Nanobody design against a Bifidobacterium metallopeptidase family protein

The surface that this nanobody covers on its target, a metallopeptidase family protein from Bifidobacterium, is formed by a helix, a neighbouring β-strand and an arginine-rich loop near the N-terminus. Small hydrophobic side chains lie where the helix meets the strand, with charged residues around them. All structures and binding effects described here are computed, by modelling each complex and assessing its interface, and none is measured.

Target sequence: MFGTRLPRYRTRTGMFDDMVAAQVRRLGQAWPELIRPLQFAVEDVPPSDPTPWQTEPNMTSQCFPASHGIPARVVLYRMPLQTEASTKLELQLAVRDELVARIAELYGRRPEEIDPDWGL

Starting nanobody: QVQLVETGGGLVQPGGSLRLSCTASGFLSDNYRMYWVRQAPGKGLEWLSGIYYDVGIDSYARSVKGRFTISRDNAKNTLYLQMNSLQPDDTAVYFCVKIERGDDDDEEFEYWGQGTQVTVSS

Residues are numbered sequentially along each chain, without an antibody numbering scheme, and substitutions are always in the binder. In the starting model, CDR2 lies across the helix and strand, while the end of CDR3 runs along the N-terminal loop. Each variant is made from and compared with the working design, the best sequence up to that point.

The pair N31R and E110R is predicted to impair binding. In the starting design, N31 in CDR1 hydrogen-bonds to target R25, and E110 in CDR3 forms a salt bridge with target R8. The variant cannot be placed reliably on the target, so its contacts are unknown. Each substitution puts an arginine where the binder faces a target arginine, which makes charge repulsion a likely cause.

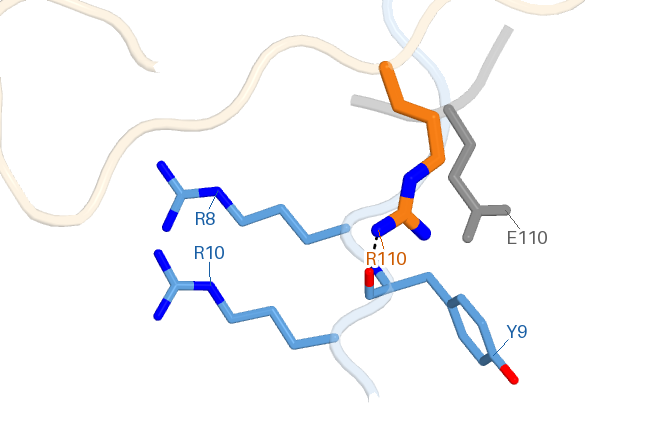
E110R is shown with target R8, Y9 and R10, with the old side chain in gray, the new one in orange and the target's residues in blue. Only one of the repeated predictions is pictured each time, with dashes for its possible hydrogen bonds; the text follows the consensus of the predictions, so the two can differ.

Combining R33A with D58I is also predicted to impair binding. Binder R33 forms a salt bridge with target D18 and a hydrogen bond to the backbone of target G14. Binder D58 pairs its backbone with target V42 and its charge with target R73. The model finds no convincing arrangement for the variant. Losing the salt bridges may be responsible, but the cost cannot be assigned to either position.

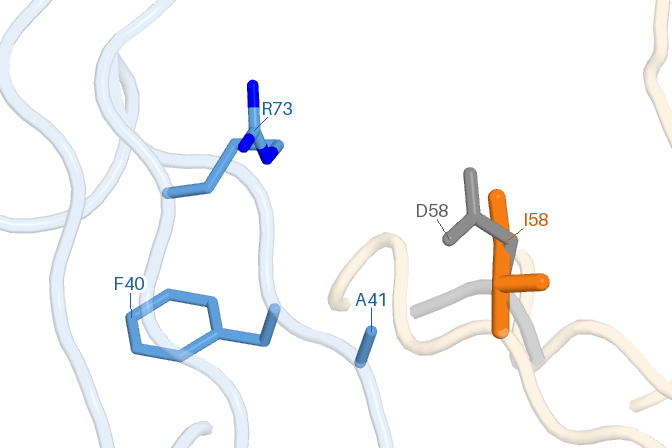
D58I is shown with target F40, A41 and R73.

With Y35F and F109L, predicted binding is about unchanged. Binder Y35 only grazes target R8, whereas F35 rests against target Y9. Binder F109 lies against target R5 and P7, whereas L109 has no consistent partner. The nanobody shifts, bringing its V55 to target V24 and its S59 into a hydrogen bond with target D17. Gains and losses may cancel, and the starting sequence remains the working design.

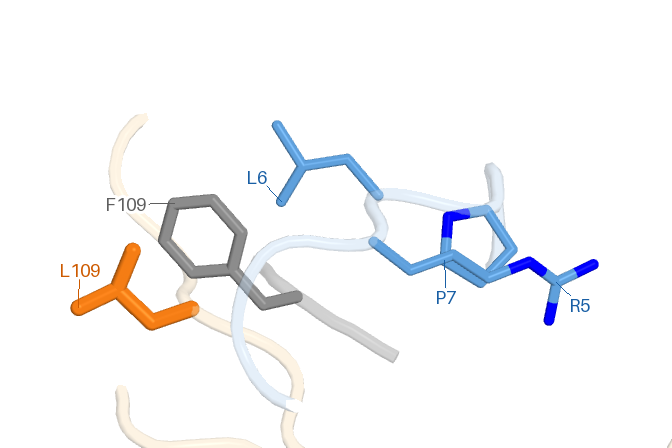
F109L is shown with target R5, L6 and P7.

A variant carrying D54E and I57T is predicted to impair binding. Binder D54 forms a salt bridge with target R25, and I57 sits in the hydrophobic patch of target V20, A21, V24, F40 and A41. The variant's placement is too uncertain to read contacts from. Threonine is smaller and more polar than isoleucine and probably suits the patch less well, although the longer glutamate could also disturb the salt bridge.

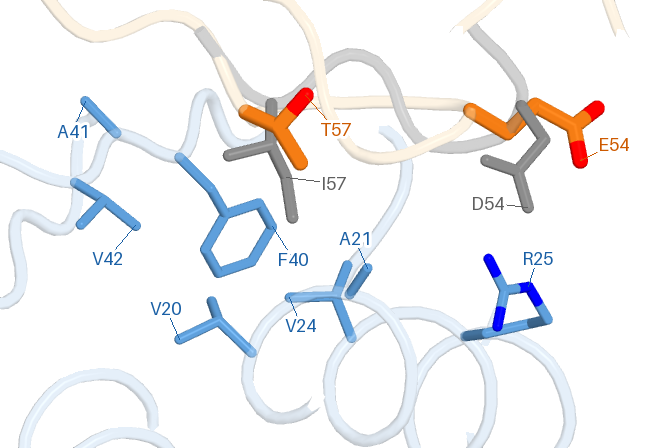
I57T and D54E are laid onto the earlier design's pose, with target residues including V20, A21, V24, R25 and F40.

Together, N31T and I57L are predicted to improve binding greatly. T31 gives up the hydrogen bond to target R25, while L57 stays against target V20, A21, F40 and A41. Binder V55 takes over the contact with target V24, binder G56 gains a backbone hydrogen bond with target F40, and binder S59 bonds to target D17. The salt bridge from binder D58 to target R73 drops out. Leucine's different branching may let CDR2 settle against the strand, though its effect is not separated from that of N31T. Both substitutions enter the working design.

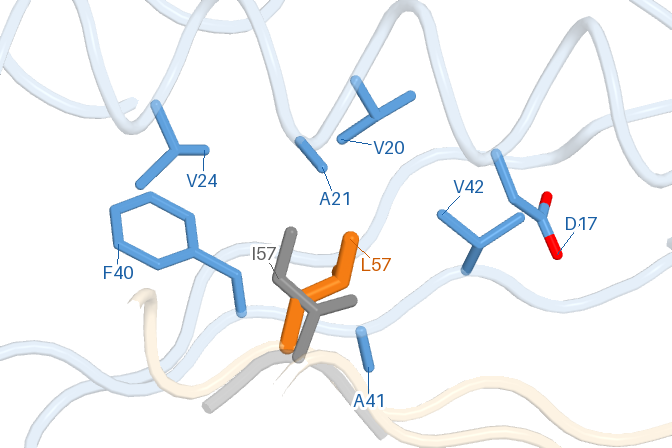
I57L is shown among target D17, V20, A21, V24, F40, A41 and V42.

Adding G56P and D106G is predicted to improve binding further. P56 keeps the backbone bond with target F40, now also presses against that residue, and adds a hydrogen bond to target Q39. In CDR3, D106 hardly reaches target R10, but G106 pairs with its backbone. Binder R101 gains a salt bridge with target D18 while coming close to the like charge of target R10, and binder S59 loses its bond to target D17. Proline may stiffen CDR2 in a useful shape, and glycine may let CDR3 bend toward the target. Both are carried forward.

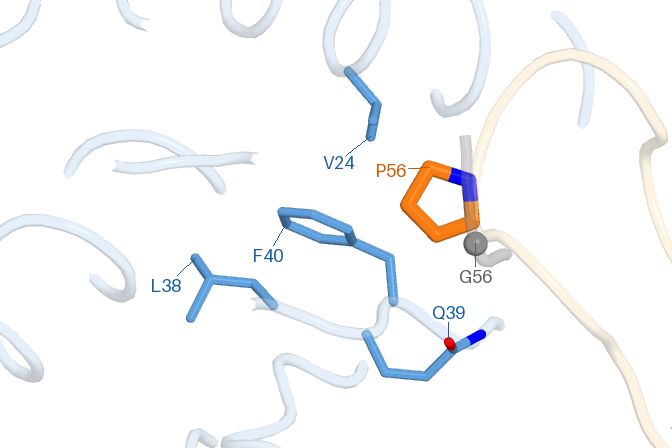
G56P is shown with target V24, L38, Q39 and F40.

The substitutions D58V and E100D are predicted to improve binding, and both are kept. V58 preserves the backbone bonds that D58 makes with target F40 and V42. It trades the salt bridge to target R73, which comes and goes between models, for nonpolar contact with target A41. Binder E100 only brushes target R5, and D100 has no lasting contact. As the nanobody shifts, its S59 regains target D17 and its K65 bonds to the backbone of target V45, while its P56 loses target Q39 and its R101 leaves target R10 and D18. Valine favors β-strand conformations, so it plausibly supports the pairing with the target strand.

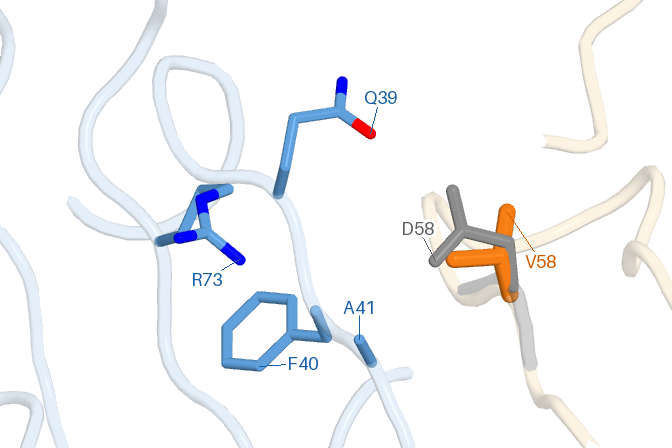
D58V is shown with target Q39, F40, A41 and R73.

Making V55A and E110D is predicted to impair binding. V55 spans target A21, V24 and R25, whereas alanine reaches only A21. Binder E110, which at this stage forms a salt bridge with target R10, becomes an aspartate that merely skims target T4 and L6. Both side chains seem too short for their former roles. The binder moves and picks up contacts with target V24 and R5 through its P56 and F109, apparently without making up the loss.

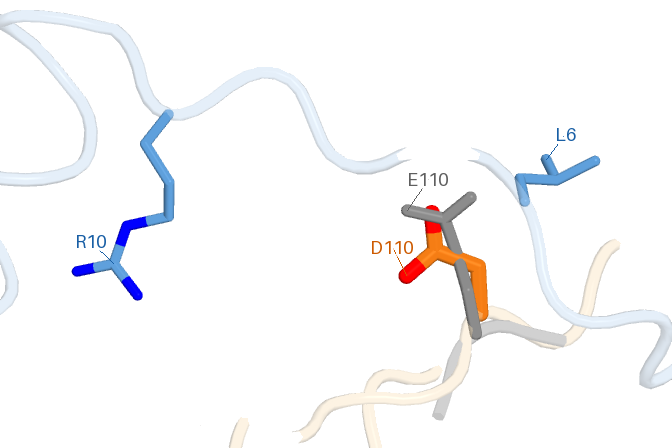
E110D is shown with target L6 and R10.

The variant with Y52E and E108Y is predicted to impair binding severely. Binder Y52 lies on target D17 and A21 and hydrogen-bonds to target D17 and D18. E52 retains only the contact with A21 and brings a negative charge to an acidic part of the helix. Y108 rests on target Y9 and removes a like-charge approach to target D18, but it forfeits the salt bridge with target R10. Either substitution could account for much of the damage.

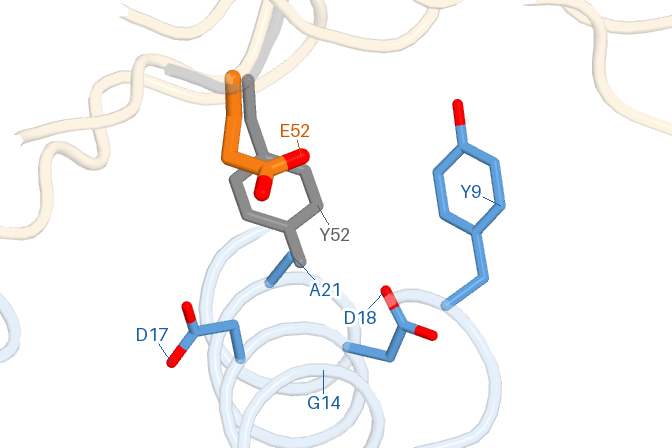
Y52E is shown with target Y9, G14, D17, D18 and A21.

Y35H paired with V55Y is predicted to impair binding. H35 contacts target L6 and Y9, where the tyrosine scarcely meets target R10. Y55 keeps target V24 and R25 but reaches along the helix to G28 and leaves A21. Binder Y52 gains a hydrogen bond to target Y9, while binder Y32 loses one to target D18. Taken with the alanine variant, this suggests that valine is a good size for position 55, although neither substitution is tested alone.

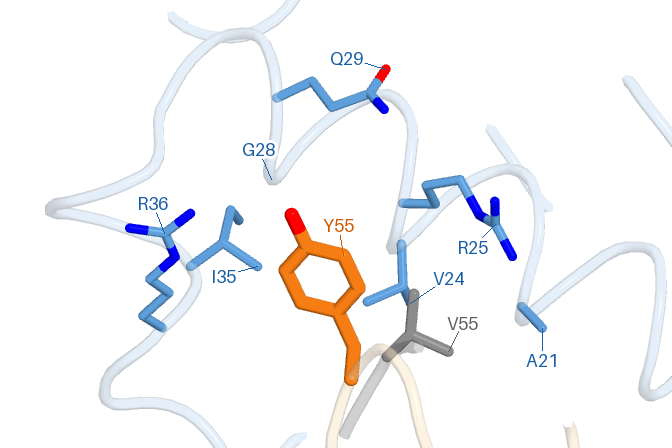
V55Y is shown with target residues including A21, V24, R25 and G28.

Introducing Y32W and L57H is predicted to impair binding sharply. W32 exchanges the hydrogen bond to target D18 for contact with target R25. H57 stays in the hydrophobic patch and hydrogen-bonds to target D17 and the backbone of target F40. Further along, however, binder S59 and Y60 lose their hold on target V42, and binder R62 loses its backbone hydrogen bond to target D44. A polar ring in place of leucine may lift this stretch away from the target strand.

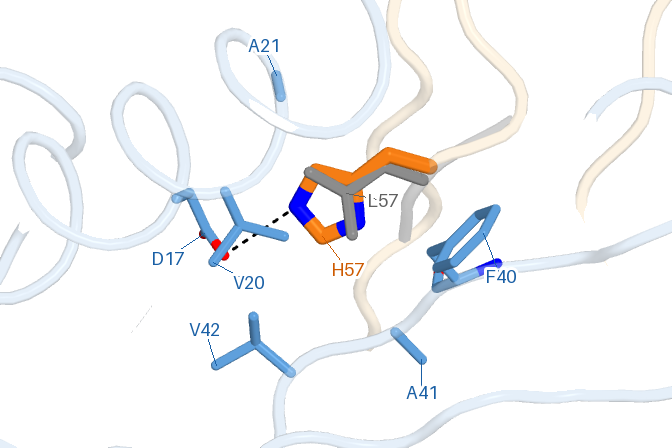
L57H is shown with target D17, V20, A21, F40, A41 and V42.

In CDR3, G102D and D103P are predicted to improve binding, and both join the working design. Neither position holds a contact with the target before or after, so direct contacts do not explain the result. Elsewhere, binder I99 comes to lie against target R8, and binder R33 gains a salt bridge with target D17, though it also nears the positive charge of target R8. The substitutions may act indirectly by reshaping or stiffening the loop.

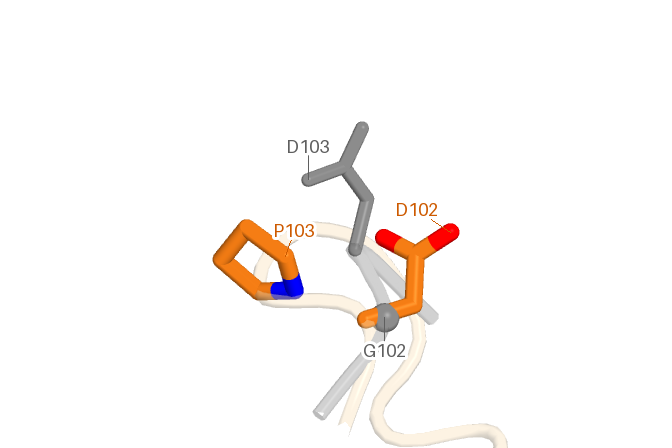
G102D and D103P are shown, with no target residue close enough to be drawn.

The neighbouring substitutions F109D and E110G are predicted to impair binding. F109 lies against target R5 and L6. E110 now pairs its backbone with target L6, contacts target R8 and hydrogen-bonds to the backbone of target Y9. Their replacements make only glancing contact with the target loop. Binder I99 also loses target R8, and binder E108 loses its backbone bond with target R8 and its salt bridge with target R10. Removing the aromatic ring and adding a flexible glycine probably loosens the whole segment.

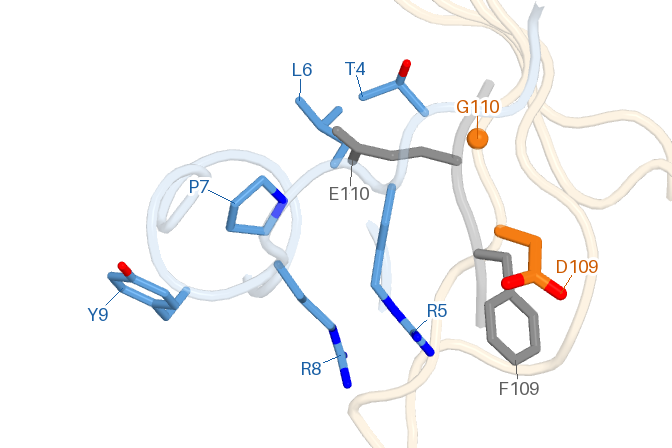
E110G and F109D are shown beside the target loop from T4 to Y9.

L57Y together with F109W is predicted to impair binding greatly. Y57 keeps leucine's partners and adds target D17 and V42. As with histidine, though, binder S59 and Y60 lose their contacts with target V42, and binder R62 loses its bond to target D44. W109 fails to keep the contacts of F109 with target R5 and L6. Both replacements may be too bulky for their sites.

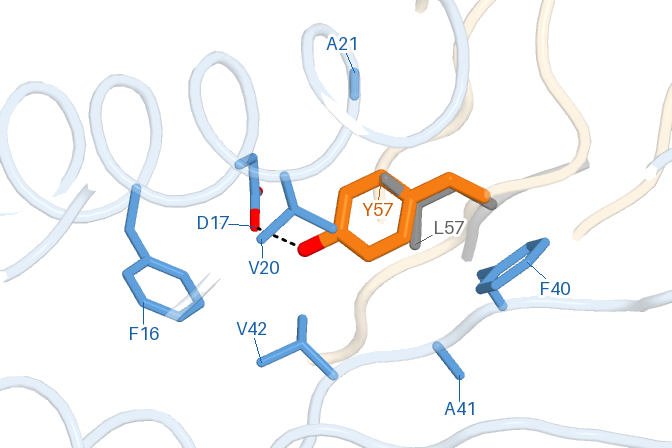
L57Y is shown with target F16, D17, V20, A21, F40, A41 and V42.

When L57Y is paired instead with Y111H, the variant is again predicted to impair binding greatly. Y57 bonds to target D17 but leaves target A21, and H111 loses the tyrosine's contacts with target T4 and R5. The nanobody shifts and finds new contacts through its Y35, W47 and R101, while its Y32 and R33 lose their bonds to target D18 and D17 respectively. Every variant with a ring at position 57 fares much worse, which points to that position even though each carries another substitution.

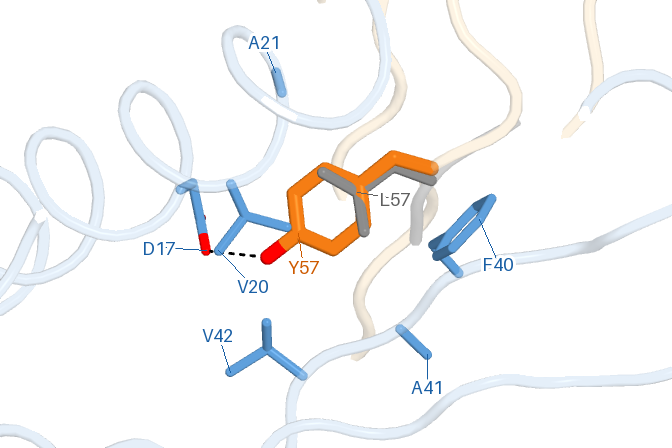
L57Y is shown with target D17, V20, A21, F40, A41 and V42.

The best design overall carries N31T, G56P, I57L, D58V, E100D, G102D, D103P and D106G. Together these are predicted to improve binding greatly over the starting nanobody, and the interface is modelled with confidence.

Final sequence: QVQLVETGGGLVQPGGSLRLSCTASGFLSDTYRMYWVRQAPGKGLEWLSGIYYDVPLVSYARSVKGRFTISRDNAKNTLYLQMNSLQPDDTAVYFCVKIDRDPDDGEEFEYWGQGTQVTVSS

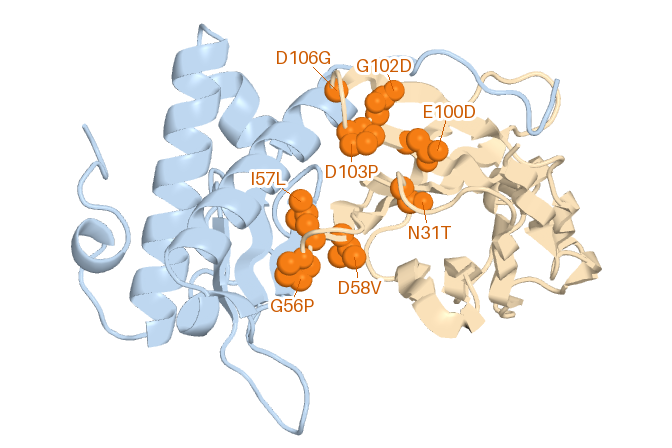
The whole final complex is shown with the target in pale blue, the binder in pale orange and the side chains that differ from the start as orange spheres.

The predictions favor a binder that pairs its backbone with the target strand at F40 and V42, here through binder P56, V58 and Y60, and covers the adjoining hydrophobic patch with medium-sized aliphatic side chains. Leucine at 57 and valine at 55 fare best among those tried. Around the patch, the favored design matches the target's charges: binder Y32 and Y52 hydrogen-bond to target D18, binder R33 and S59 meet target D17, binder D54 pairs with target R25, and binder K65 pairs with target E43.

Along the target's N-terminal loop, the predictions favor further backbone pairing from binder residues 108 to 112, with glutamates at 108 and 110 near the arginines and aromatic residues at 109 and 111. Position 109 appears to tolerate leucine, and glycine and proline earlier in CDR3 may help by shaping the loop. Because the substitutions come in pairs, the things to avoid are inferences: rings or a small polar residue at 57, a much smaller or larger residue at 55, an acid at 52 beside the target's aspartates, arginines facing the target's arginines, and a shortened side chain at 110. Extra side-chain contacts are not predicted to pay when they come at the cost of backbone pairing.